The starting design was a 69-residue helical minibinder, and it had no settled place on its target, the tryptophan synthase alpha chain: the prediction could not say with confidence how the two fitted together.

Target sequence: MTTRIDRRMAKLKTEGRPALVTYFMGGDPDYDTSLSIMKALPGAGSDIIELGMPFSDPMADGPAIQAAGLRALKGGQTLVKTLKMASEFRAGDNETPIVLMGYYNPIYIYGVDRFLKDALASGIDGLIVVDLPPEMDEELCIPALKAGINFIRLATPTTDDKRLPKVLQNTSGFVYYVSMTGITGSALADTGKVAAAVNRIKGHTDLPVCVGFGVKTAEQARVIGANADGVVVGTAIVNAVANVLGPKGEKTADPAEAVATLVSGLAQGVRSARLAAAE

Starting binder sequence: SEEVRKQLEDDAESLEMLADILEGIYENVVETVREGDDDQAKFFAEKFGNVLFVYNKVLAKFNREAEEL

This is the structural model for those sequences.
Amino acid sequence: MTTRIDRRMAKLKTEGRPALVTYFMGGDPDYDTSLSIMKALPGAGSDIIELGMPFSDPMADGPAIQAAGLRALKGGQTLVKTLKMASEFRAGDNETPIVLMGYYNPIYIYGVDRFLKDALASGIDGLIVVDLPPEMDEELCIPALKAGINFIRLATPTTDDKRLPKVLQNTSGFVYYVSMTGITGSALADTGKVAAAVNRIKGHTDLPVCVGFGVKTAEQARVIGANADGVVVGTAIVNAVANVLGPKGEKTADPAEAVATLVSGLAQGVRSARLAAAE
Amino acid sequence: SEEVRKQLEDDAESLEMLADILEGIYENVVETVREGDDDQAKFFAEKFGNVLFVYNKVLAKFNREAEEL
């Protein structure tokens, strides 16, 4: 079964440009506001939406994402509401891929078979479940693949050549390469390391490789995009939301507009990354 | 059997990775408790529990494999 993720990555390969993958925390700062953020992402230039649920990102566990998760939890965000949010998004957009990012325990409590059925019905195309290793693929990964949902695996600088085939064995959609350090703002200095890491992973798979290196500017997006099949942006988007919230969480400006402005700039950077190479 | 030994080695590697993650979360619990941030401490404690759940499932798999030797 070909997912929206598979079709989007194939389309972008034909167009000769990398994807812009945008992460946001479902329910941050509240359900209705985060839904308006989600709806603004495709028009701003996002190619793939990563919909986070609270406790979704131990690998990029900086203060910004921690605070976003806490705001969402205080607002009552749950896995059920997160699937509802995807379903509401699908009422107006049946093309933009959605990746759900989270932890296994809430999915296990939901019931894996029930979760996969409801996730498909809600329009989820792929899963990133950060705490499930490939040794536990019978728990969720294999049932997800049988249901027609991509299972996207993280690789880090410490995932060596002996481990990498195991990590990639049941991976689908794309490989998410994440900086081990969780560093934001210095991705440009490590451009050669990014290219080397992507080339190493591509020695083991034909899957697209999307890179998360703390990108926050159009120039950073352009430079990283030149060396990867996609650029993943998370902390900058979460910060754009936080920067328009007051001390009590009151909105001082429109979070969806703030995010759309940021993402539009990043999209211009990504789209300029490979212009000459595409021809 | 050699297949079971390879499975044990793979599961041990996975347990080591999960233990590293748990240690990092525990350090965050300690830091936030020292700072008196009860909401953040609770957040990290729940995160620890989520990862510990998976750790225990892998450990159970490891133990079943060890009994097969």

Nobody measured binding here; every structure and outcome was computed by a predictive model.

## Trial 1: N50V

With N50V, the complex was likely looser than with the current lead, at this point the starting design. The edit replaced a polar amide in the binder's second helix with a small, branched hydrophobic group. Neither version had a reliable pose, so contacts could not explain the drop.

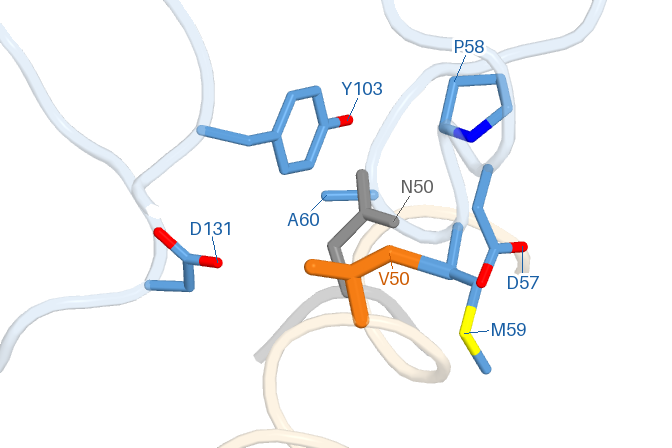
N50V near target D57, M59, Y103 and D131, with the old binder laid onto the new pose, the old side chain gray, the new one orange and target residues blue. Throughout, dashed lines are the polar contacts of just the one model drawn; the discussion ignores those that don't recur across predictions.

## Trial 2: V58D

The V58D edit compromised predicted affinity for the target. It put a negative charge at a hydrophobic position late in the second helix. Losing nonpolar surface may have mattered, but the binder's placement remained uncertain, and the valine stayed.

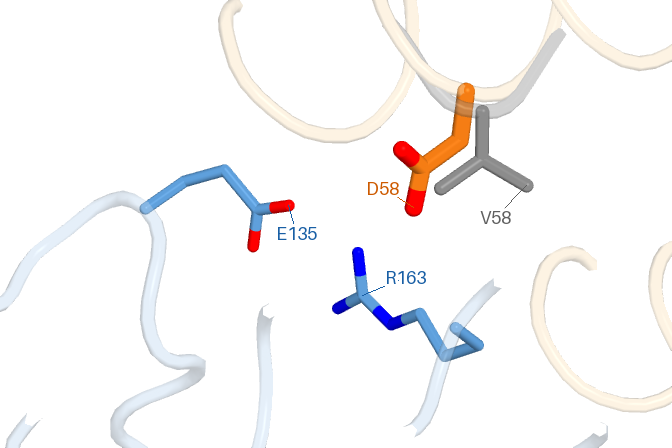
V58D beside target E135 and R163, with the old binder overlaid on the new pose.

## Trial 3: K47R and V58R

Carrying K47R and V58R, the binder was impaired in predicted binding relative to the current lead. Both sat in the second helix, where one kept a positive charge and the other added one. With no trustworthy pose and both made at once, neither could be singled out, and both were dropped.

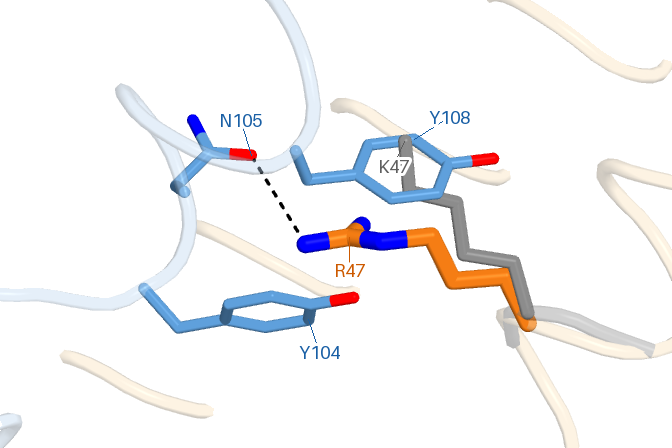
K47R with target Y104, N105 and Y108, the old binder superimposed on the new pose.

## Trial 4: F53Y

The binder with F53Y underperformed the current lead in modelled binding. This second-helix edit kept the aromatic ring and added only a hydroxyl. The pose was too uncertain to show why that was unwelcome.

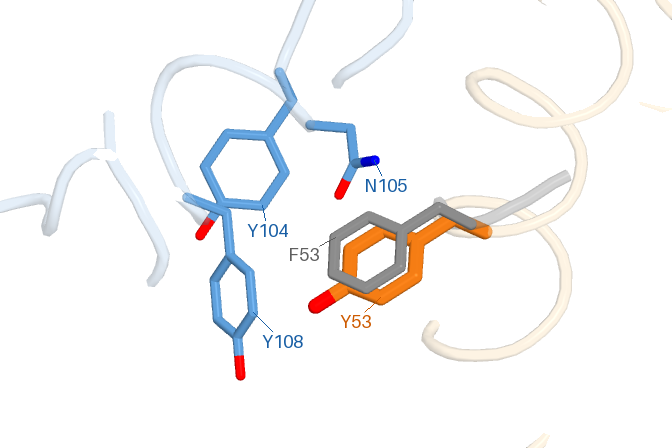
F53Y alongside target Y104, N105 and Y108.

## Trial 5: K61Y

The model said K61Y weakened the interface with the target. A flexible, positive side chain near the end of the second helix became an aromatic one. There were no dependable contacts to interpret before or after, and the lysine was kept.

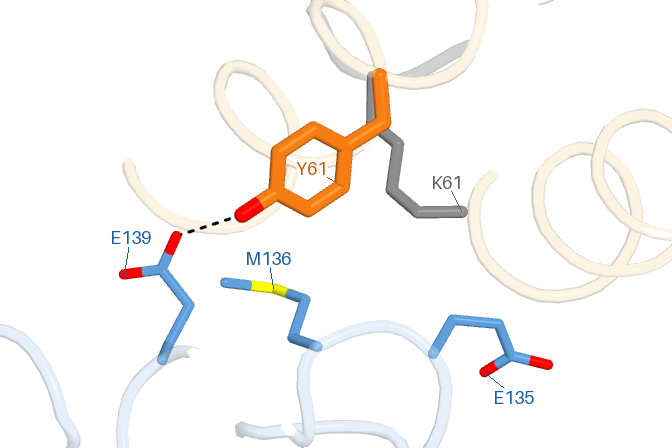
K61Y near target E135, M136 and E139.

## Trial 6: F53N

The complex between the target and the binder bearing F53N was likely looser than with the current lead. A small amide replaced the ring, and the placement was still unresolved. Since tyrosine had also fared worse, one possible reading was that this position disfavored added polarity.

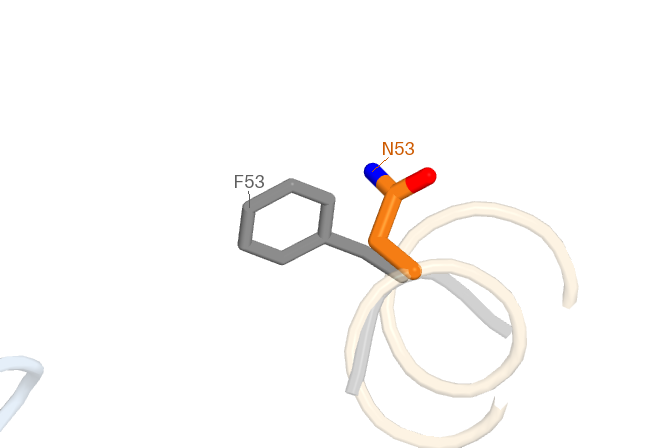
F53N with the old binder laid onto the new pose and no target residue near enough to draw.

## Trial 7: E13I and F53M

Together, E13I and F53M reduced computed affinity. The first removed a charge from the first helix, while the second swapped the ring for a flexible nonpolar chain. Binder position 53 may have needed phenylalanine's shape as well as its hydrophobicity, though the paired edit and an unsettled pose left that a guess.

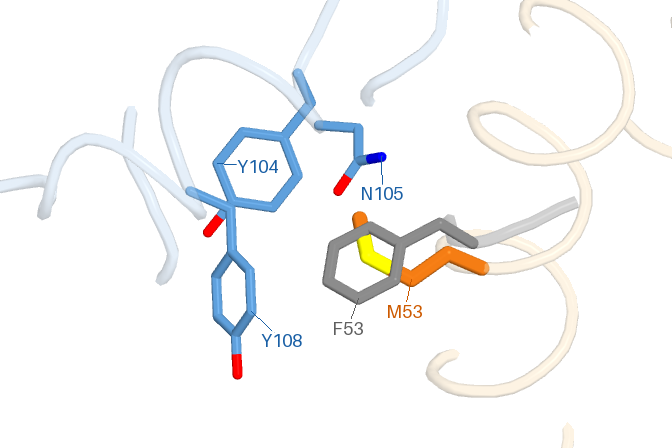
F53M beside target Y104, N105 and Y108.

## Trial 8: V58W

Carrying V58W, the binder was expected to bind less well than the current lead, and it again found no clear pose. Tryptophan is hydrophobic but far bulkier than valine. Taken with the aspartate and arginine variants, this suggested a preference for something both small and nonpolar.

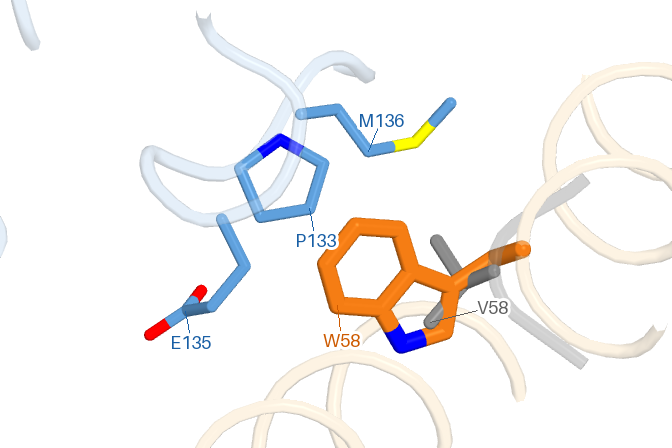
V58W near target P133, E135 and M136.

## Trial 9: S14Q

The S14Q binder fell short of the current lead in predicted binding. The edit lengthened a polar side chain in the first helix, but no reliable geometry showed what that cost. The starting design remained the lead.

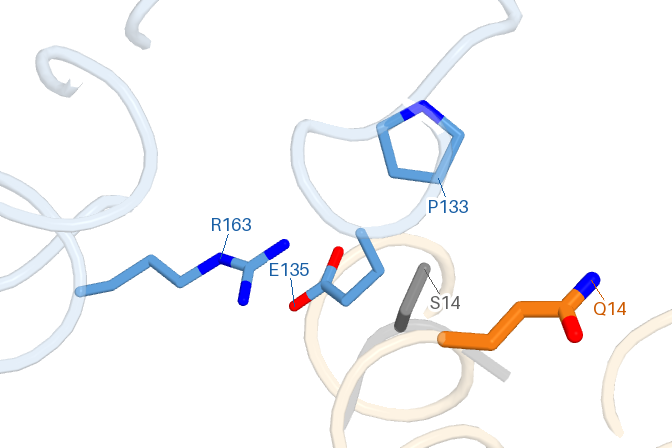
S14Q with target P133, E135 and R163.

## Trial 10: E46L

According to the model, E46L greatly strengthened the interface. With glutamate at this second-helix position, the binder had lacked a definite pose. With leucine it had one, and L46 rested against F55 in a target loop.

Burying a carboxylate beside a phenyl ring strips away its water and offers little in return, whereas leucine suits such a surface. Relieving that mismatch plausibly let the helix settle. The E46L design became the current lead.

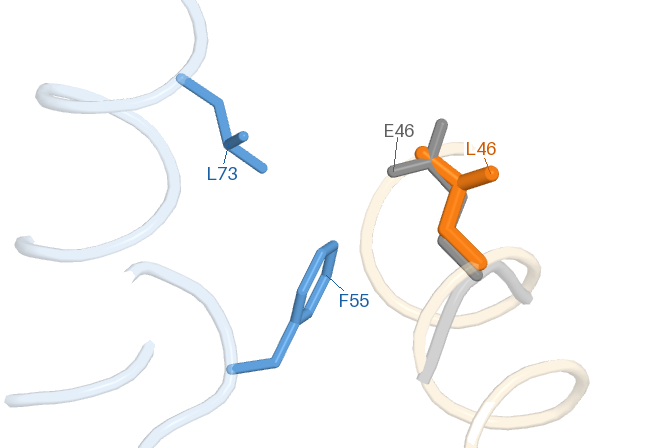
E46L beside target F55 and L73.

## Trial 11: Q40W

With Q40W added, the complex was likely tighter than with the current lead. Early in the second helix, binder Q40 had touched target L70. Tryptophan kept that contact and extended to Q66 and A67 on the same target helix.

Its broad ring probably covered this surface more fully than glutamine could. Binder K57 lost its packing against target M136, but the balance was favorable and W40 was carried forward.

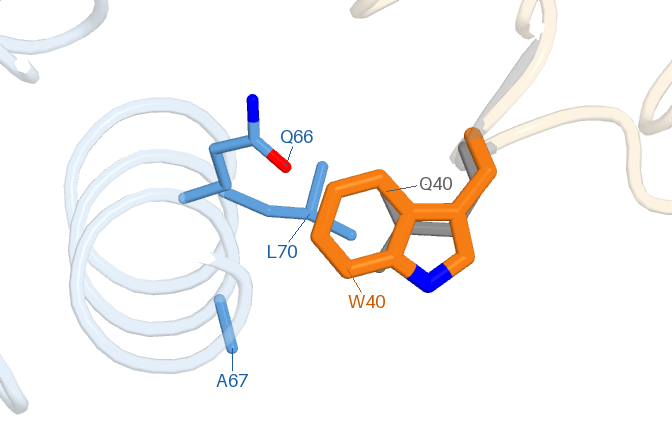
Q40W with target Q66, A67 and L70.

## Trial 12: L18H

The L18H edit boosted predicted affinity over the current lead. In the first helix, binder L18 had only grazed target D131. Histidine formed a hydrogen bond to that residue's backbone and also lay against target P133.

Loops often leave backbone groups available for hydrogen bonding, which a leucine side chain cannot exploit. A polar ring seemed the better match here, and H18 joined L46 and W40 in the lead.

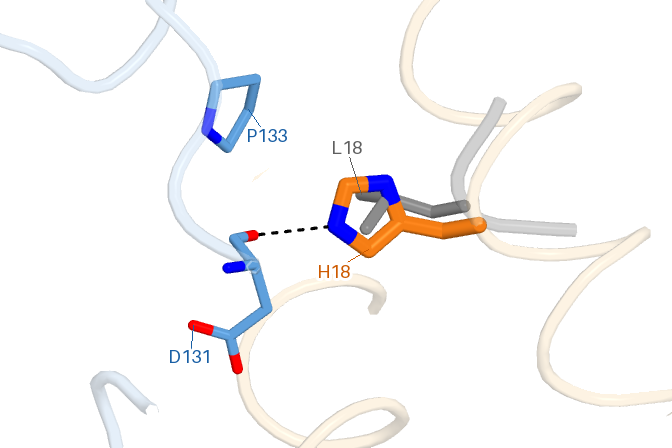
L18H next to target D131 and P133.

## Trial 13: K6E and S14V

Carrying K6E and S14V, both in the first helix, the binder improved on the current lead in computed binding. Binder K6 had made no consistent contact, whereas E6 formed a salt bridge with target K166. Binder S14 had packed against target P133 and hydrogen-bonded to E135 and R163. Valine gave up those bonds and packed against P133 and E135.

Elsewhere, binder D10 gained contact with target K166, while binder D11, H18 and V54 lost their packing with target E135, P133 and L132, respectively. Charge pairing, a better nonpolar fit by the proline, or both could explain the gain. Neither edit was tested alone, and both were kept.

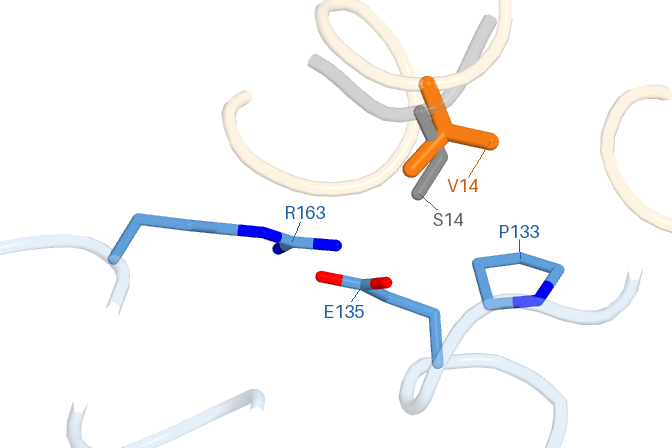
S14V among target P133, E135 and R163.

## Trial 14: V51T

The binder with V51T trailed the current lead in modelled binding. In the second helix, binder V51 had nestled against target M59, but threonine held no lasting contact. The salt bridge from binder E6 to target K166 also disappeared, as did the hydrogen bonds from binder K47 to the backbone of target P58 and M59.

Threonine is close to valine in shape, with a hydroxyl in place of a methyl, so polarity was the probable cause. The edit was discarded.

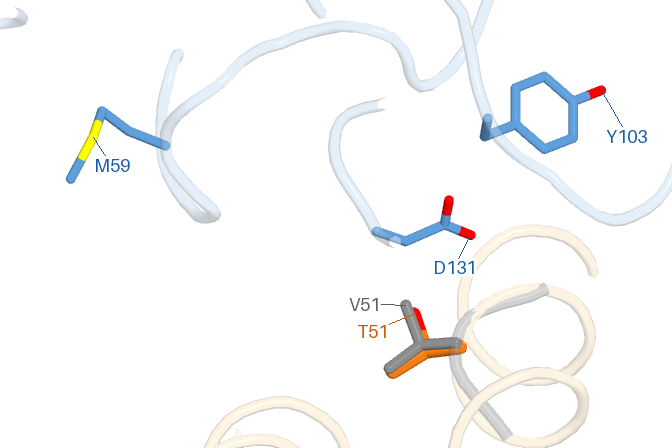
V51T near target M59, Y103 and D131.

## The resulting design

The best design came from trial 13 and carried K6E, S14V, L18H, Q40W and E46L. Its predicted binding was far better than the starting design's, and its interface was modelled with confidence.

Final binder sequence: SEEVREQLEDDAEVLEMHADILEGIYENVVETVREGDDDWAKFFALKFGNVLFVYNKVLAKFNREAEEL

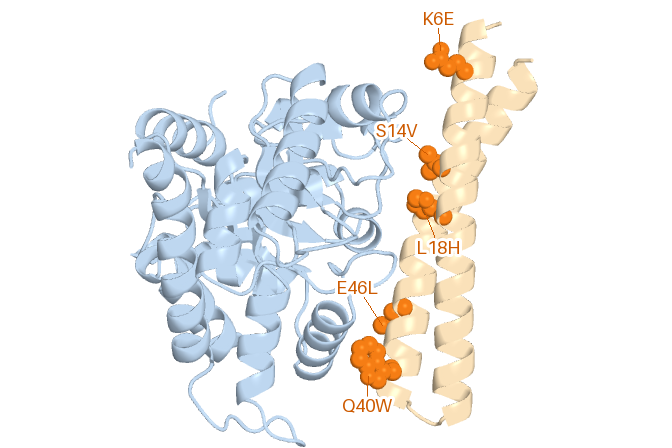
The whole final complex, with the target pale blue, the binder pale orange and side chains that differ from the start as orange spheres.

## What this target wants

The predictions favored a largely hydrophobic face on the binder's second helix. The clearest evidence was leucine at 46 against target F55, followed by a broad aromatic at 40 over target Q66, A67 and L70. Binder F43 spanned both patches, while V51 and first-helix I21 met target M59. Farther along, binder F53 lay against target Y104, N105 and Y108, V54 against Y104 and D131, and V58 against M136.

Polar residues on that helix had specific partners. Binder K47 paired with target D57 and the neighboring loop backbone, and binder N50 hydrogen-bonded to target N105. Binder D39 and K57 formed salt bridges with target K74 and E139, respectively.

On the first helix, the model favored histidine at 18, bonding to the backbone of target D131. It also favored, as a pair, an acid at 6 facing target K166 and a small nonpolar residue at 14 beside target P133.

The predictions argued against glutamate at binder position 46, a polar group at 51, charge or bulk at 58, and replacing F53, as well as against N50V, S14Q and K61Y. The final contacts offer plausible reasons for the losses at 50, 53 and 58, but those edits were tried before the binder had a reliable pose, so their lessons are more tentative.